# Mutating a nanobody against a bacterial DUF1902 protein

The target was a bacterial DUF1902 domain-containing protein. Its binding site combined a strand, open to backbone hydrogen bonding, with a helix bearing leucines and charged side chains. All structures and binding effects here were computed, not measured.

Target sequence: MERPTSHGVYEILAQWDREAGVWVAESEDVPGLVAEADSPNVLAQKLRTLIPELLELNGVPSDRTARFHVRYQHEDSDVLAF

Starting nanobody, numbered sequentially along the chain: QVQLVESGGGLVQAGGSLRLSCAASGFTSSIITMGWYRQAPGKQRELVAAIDDDGIIAYADFVKGRFTISRGNAKNTVYLQMNSLSVEDTAVYYCATISGLSIRTSAMDYWGQGTQVTVSS

Predicted starting complex, target first:
């Protein structure tokens, strides 16, 4: 079973890459998706279009109720702000 | 006078590597998506990898981490680093662009002439 559950929630993890200065997003639920973005808002906006196209390309049946969920993580050893 | 110029194809042994380049010129509006597509004889043209103007990347499943797409700082050049090549990768590789957000073959506005990649066993 290589697709998300029948509820169609695709989980995306975006991590801040301090050395590159960008957000790096990947997903086990959307194989082949790799994203580097300067902004969470731009990333999320583009994922809405790109995720269904990539899933279609890779043979995943379309699910018009599908949702995606992006979790943003920023870990910085030089900043003491939690 | 929109032009896409591909380079870097050739003959390589299985397990080898090639780096493809594509330069776009003559565009009056921003290129949002650039990508690499391939077509083997008797097969339909299929996505290999695509990258948008903000660095969001999509790979076809068959890539499986062997290829890496990247985009030049000026955003009008795209590269494909191909590692661990096998005979199944033999195809004509095309660069394509669109001024919008899509990776579907049918959505691409402009195509290059293609560069042959041949992998021998």
């Amino acid at each position: 079973m290589e697709r998300p559950t029948s509820h169609g929630v695709y989980e995306i993890l975006a991590q801040w890459d301090r050395e590159a200065g960008v957000w790096v997003a990947e997903s086990e639920d959307v194989p082949g998706l790799v994203a580097e973005a300067d902004s969470p808002n731009v990333l999320a906006q583009k994922l809405r279009t790109l995720i269904p196209e990539l899933l279609e390309l890779n043979g995943v049946p379309s699910d018009r109720t599908a949702r995606f969920h992006v979790r943003y993580q920023h870990e910085d050893s030089d900043v003491l702000a939690f | 006078q929109v032009q896409l110029v591909e380079s870097g194809g050739g003959l390589v042994q299985a397990g080898g590597s090639l780096r493809l380049s594509c330069a776009a010129s003559g565009f009056t509006s921003s290129i949002i998506t650039m990508g690499w597509y391939r077509q083997a004889p008797g097969k339909q043209r299929e996505l290999v990898a695509a990258i948008d103007d903000d660095g969001i990347i999509a790979y076809a499943d068959f890539v499986k981490g062997r290829f890496t797409i990247s985009r030049g700082n000026a955003k009008n050049t795209v590269y494909l680093q191909m590692n661990s090549l096998s005979v199944e990768d033999t195809a004509v590789y095309y660069c394509a662009t669109i001024s919008g957000l899509s990776i579907r073959t049918s959505a691409m506005d402009y195509w290059g002439q293609g560069t042959q990649v041949t992998v021998s066993s």

In the starting model, the nanobody's CDR2 paired its backbone with target Gly32, Val34 and Glu36, while CDR3 lay against the helix. Each variant was built on and compared with the template, meaning the best design so far.

## The binding loops along the strand and helix

T105I was predicted to be tolerated, with essentially no change, and was not kept. Neither threonine nor isoleucine at this CDR3 position made a lasting contact with the target.

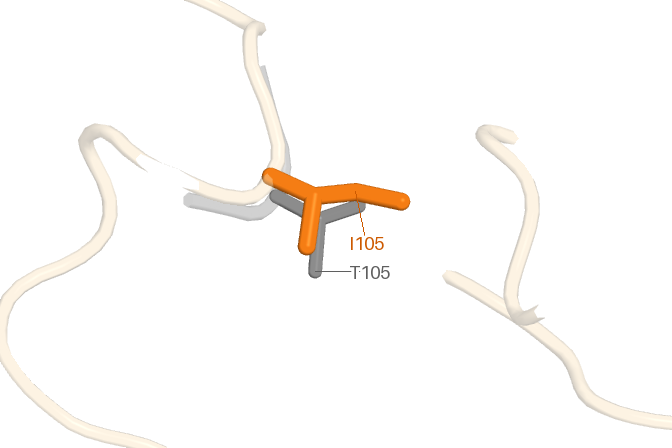
T105I, with no target residue near enough to draw; close-ups show old side chains in gray, new ones in orange and target residues in blue. Here and below, any dashes link polar atoms that lie close in one sampled model; a bond that most other predictions lack is treated as absent in the text.

I57A+L101V+R104L was predicted to be severely damaging. In the template, Ile57 rested on target Val34, Leu101 lay against target Lys46, Thr49 and Leu50, and Arg104 formed salt bridges with target Glu53 and Glu56. The variant could not be placed reliably. Less nonpolar surface and the lost charge may both have contributed.

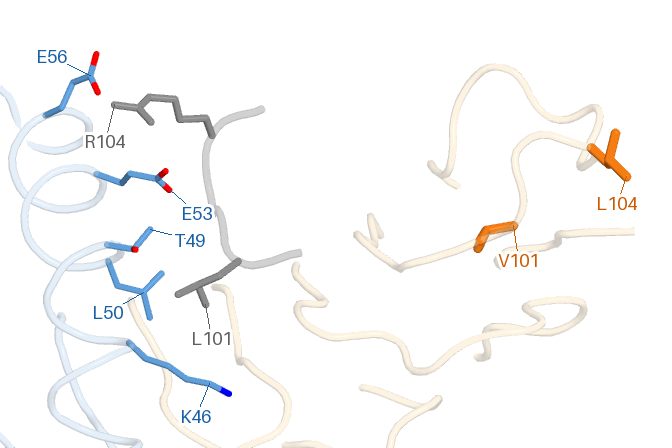
L101V and R104L, overlaid on the template's pose, with target Lys46, Thr49, Leu50, Glu53 and Glu56.

For G55L+A58H+Y59S, all in CDR2, the predicted effect was also highly damaging. Binder Gly55 and Tyr59 had made backbone hydrogen bonds to target Glu36 and Gly32, respectively, and binder Ala58 had touched target Leu54. No dependable pose emerged. Histidine may have crowded the helix, and serine could hardly replace the tyrosine's packing on target Val34.

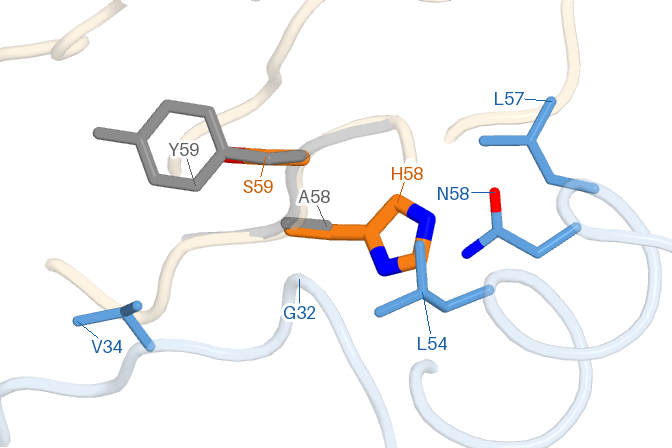
A58H and Y59S, overlaid on the template's pose, with target Gly32, Val34 and Leu54.

I57L+I98G+L101W was predicted to be damaging. Binder Ile98 had no steady target contact, whereas Ile57 and Leu101 met the target's strand and helix. Tryptophan may have been too bulky, or glycine may have loosened CDR3, but the pose was uncertain and the effects inseparable.

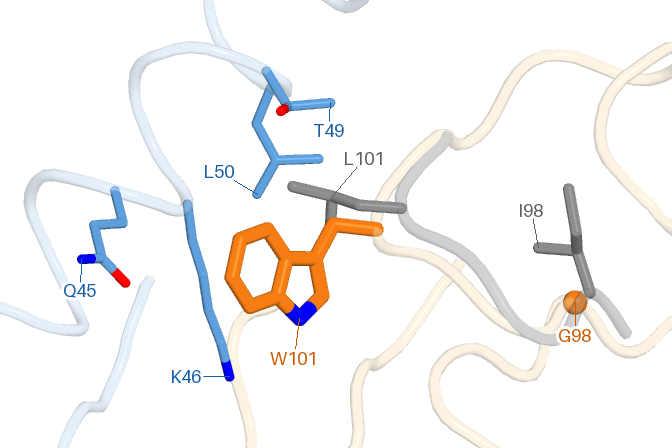
L101W and I98G with target Gln45, Lys46, Thr49 and Leu50.

The prediction for G55A+A58V+R104L was strongly damaging. This variant enlarged the small CDR2 residues beside target Glu36 and Leu54 and removed the charge facing the helix's glutamates. Its position on the target was unresolved.

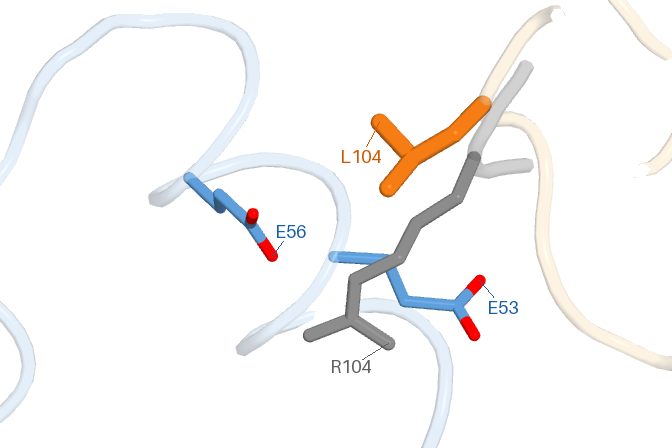
R104L with target Glu53 and Glu56.

I56L+Y59H+R104H was likewise predicted to be very damaging. Binder Ile56 had nestled among target Ala35, Lys46 and Leu50, and binder Tyr59 had covered target Gly32 and Val34. The new contacts were uncertain, but histidine, short and mostly neutral, was probably a poor substitute for the nanobody's Arg104.

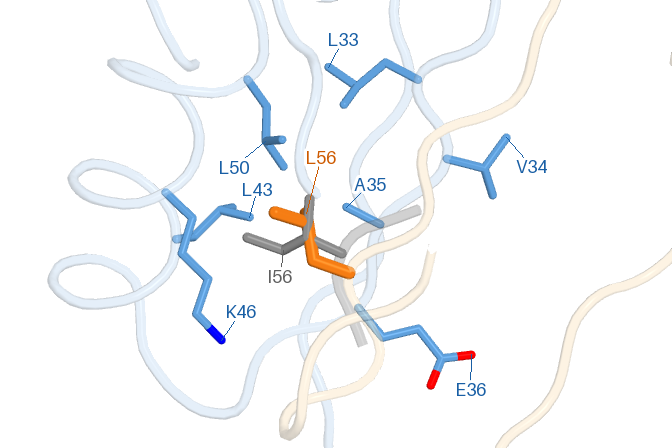
I56L with target residues including Val34, Ala35, Lys46 and Leu50.

R104L alone was predicted to be severely damaging. Leucine could not reproduce the salt bridges to target Glu53 and Glu56, and no reliable complex was obtained. This suggested that the acidic patch needed a positive partner. R104L could have sufficed to spoil the earlier variants containing it, though their other mutations were not thereby cleared.

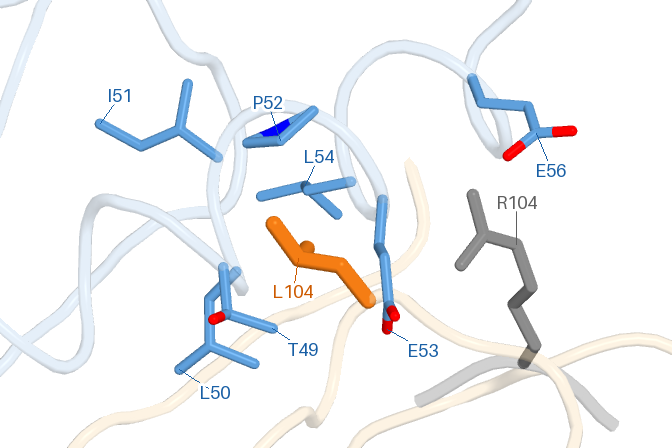
R104L, overlaid on the template's pose, with target residues including Glu53 and Glu56.

## CDR2 at the strand and its CDR3 neighbors

G55Y+Y59M+S102R was predicted to be highly advantageous and became the template. Where glycine had offered only backbone, Tyr55 lay against target Val22, Glu36 and Asp38 and hydrogen-bonded to Asp38, a role suited to a broad ring with a polar tip. Binder Met59 kept the backbone bond to target Gly32 and the packing on Val34. In CDR3, Arg102 replaced serine's hydrogen bond to target Glu53 with packing and a salt bridge.

Nearby, binder Ile56 gained contact with target Val34 and took over the backbone pairing with Glu36, while binder Asp53 and Asp54 lost their salt bridges to target Lys46. CDR2 appeared to have settled differently on the strand, but no single mutation could be credited with the gain.

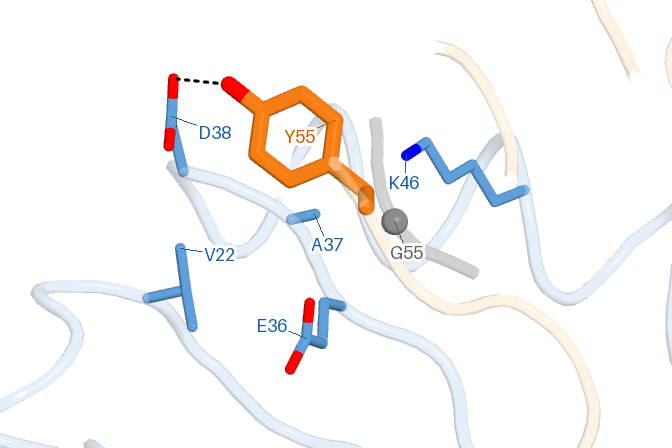
G55Y with target Val22, Glu36, Ala37, Asp38 and Lys46.

On this template, I57A was predicted to be strongly damaging. Binder Ile57 had paired its backbone with target Val34 while leaning on target Leu50, linking strand and helix. Alanine could in principle keep the backbone bond, so the lack of a settled pose suggested that the nonpolar side chain mattered.

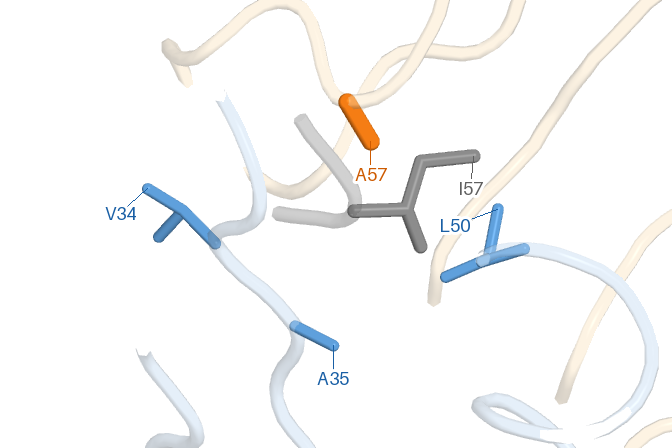
I57A with target Val34, Ala35 and Leu50.

Y55L+I56T+L101I had a severely damaging predicted effect. It removed the ring and hydroxyl near target Asp38, put a more polar residue beside target Val34, and reshaped the side chain facing target Leu50. Without a trustworthy pose, the loss could not be apportioned.

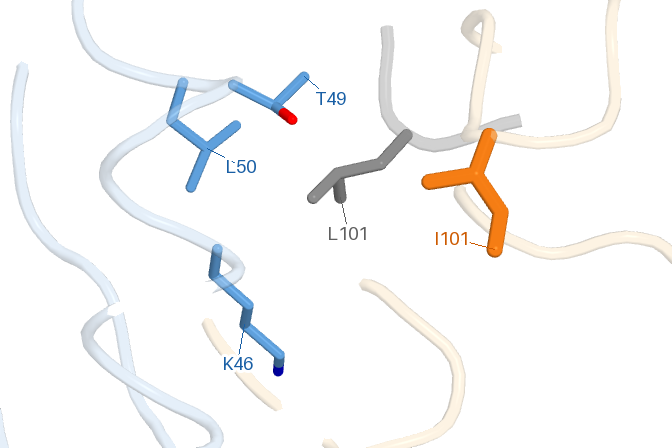
L101I, overlaid on the template's pose, with target Lys46, Thr49 and Leu50.

I56L+L101I+I103F was predicted to be very damaging too. Binder Ile103 had fitted against target Glu53, Leu54 and Leu57, where phenylalanine might have been too large. The variant's placement was unclear, but every replacement was hydrophobic, which pointed to shape as the problem.

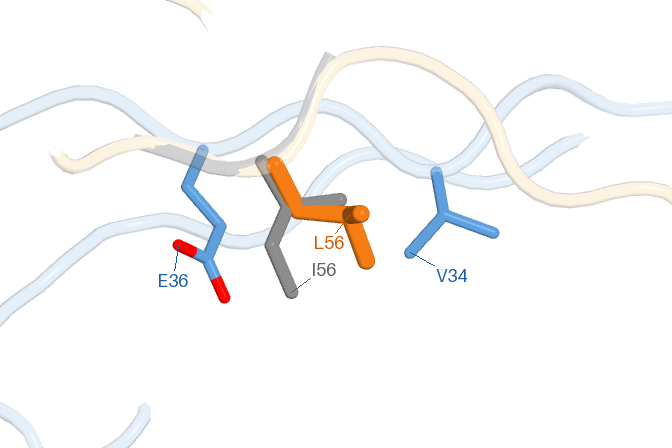
I56L with target Val34 and Glu36.

The prediction for I57F+M59H+R104K was highly damaging. Rings replaced the aliphatic side chains that had met target Leu50 and Val34. Lysine kept the charge facing target Glu53 and Glu56 but lacked arginine's reach and broad hydrogen-bonding group. No convincing pose resulted, and any of these changes could have been responsible.

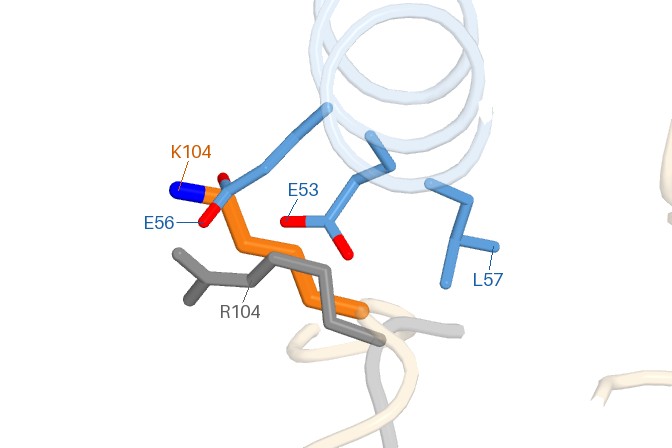
R104K, overlaid on the template's pose, with target Glu53, Glu56 and Leu57.

## CDR3 and the helix face

By itself, L101I was predicted to be severely damaging. Leucine had lain across target Lys46, Thr49 and Leu50, whereas its isomer left the complex poorly defined. Branching next to the backbone may have spoiled that fit or the loop's shape. The same mutation could have accounted for the earlier losses in variants carrying it.

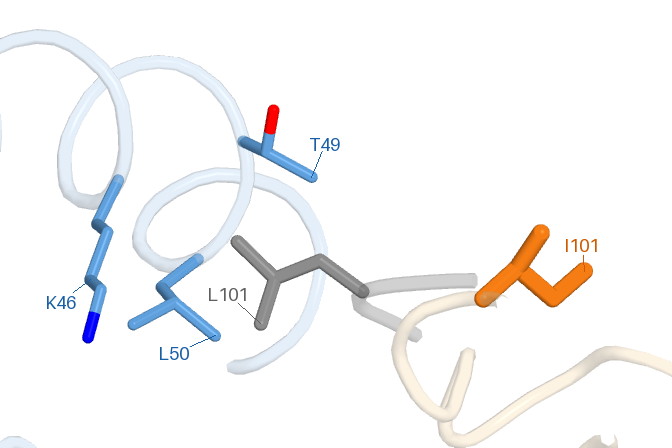
L101I, overlaid on the template's pose, with target Lys46, Thr49 and Leu50.

R102P was predicted to be strongly damaging. Arginine had packed against target Glu53 and formed a salt bridge with it, while proline only grazed that residue. Besides removing the charge, proline may have constrained the CDR3 backbone unfavorably.

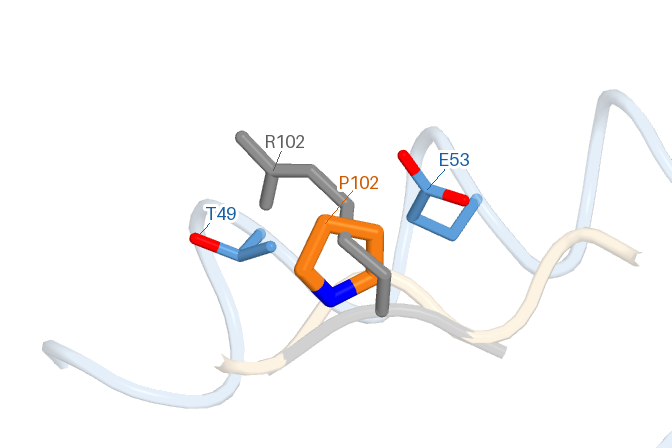
R102P with target Thr49 and Glu53.

I103L was predicted to be advantageous and was carried forward. Leucine retained the backbone hydrogen bond to target Glu53 and the packing on Glu53 and Leu54, but exchanged contact with target Leu57 for Leu50. Binder Ile57 and Leu101 also met target Leu50, so the change may have consolidated a hydrophobic cluster.

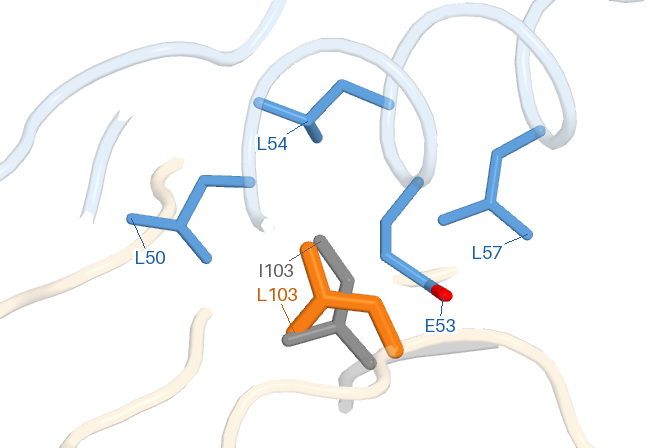
I103L with target Leu50, Glu53, Leu54 and Leu57.

Y55G+I57A+L101I was predicted to be very damaging. It removed the tyrosine side chain beside target Val22 and Asp38 and altered the packing partners of target Leu50, leaving no reliable pose. I57A and L101I had each been harmful alone, so the tyrosine's own contribution remained unknown.

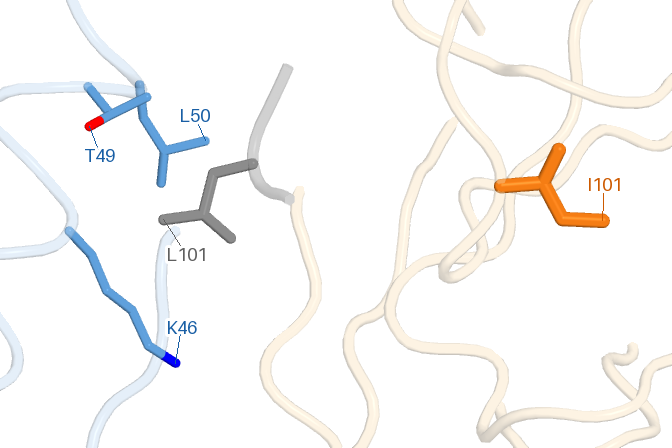
L101I, overlaid on the template's pose, with target Lys46, Thr49 and Leu50.

## The whole interface

The best design carried G55Y+Y59M+S102R+I103L, a combination predicted to be highly advantageous relative to the start.

Final sequence: QVQLVESGGGLVQAGGSLRLSCAASGFTSSIITMGWYRQAPGKQRELVAAIDDDYIIAMADFVKGRFTISRGNAKNTVYLQMNSLSVEDTAVYYCATISGLRLRTSAMDYWGQGTQVTVSS

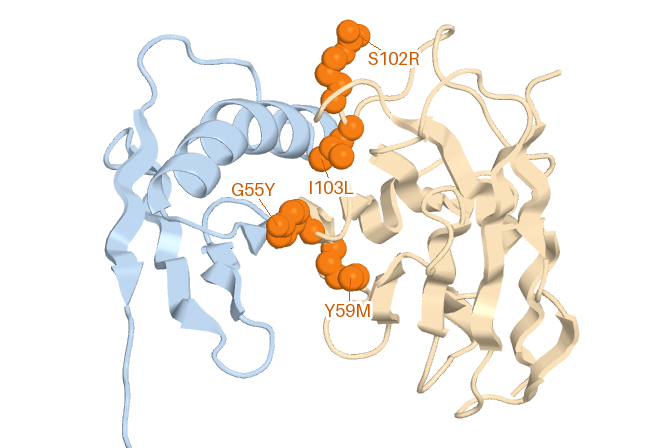
The final complex, with the target in pale blue, the nanobody in pale orange and side chains that differ from the start as orange spheres.

Along the strand, the predictions favored binder residues 56 to 59 pairing their backbone with target Glu36, Val34 and Gly32. Binder Tyr55, reaching target Asp38, and Met59, on target Val34, were favored as a set with binder Arg102. The framework added peripheral contacts, including Leu47 on target Leu57 and a salt bridge from Lys64 to target Glu26, though these positions were never varied.

On the helix, the predictions favored closely fitted aliphatic side chains, binder Ile57, Leu101 and Leu103, around target Leu50, with binder Arg102 and Arg104 facing the acidic patch at target Glu53. They argued against trimming binder position 57 to alanine, and against isoleucine at 101, proline at 102 or an uncharged leucine at 104.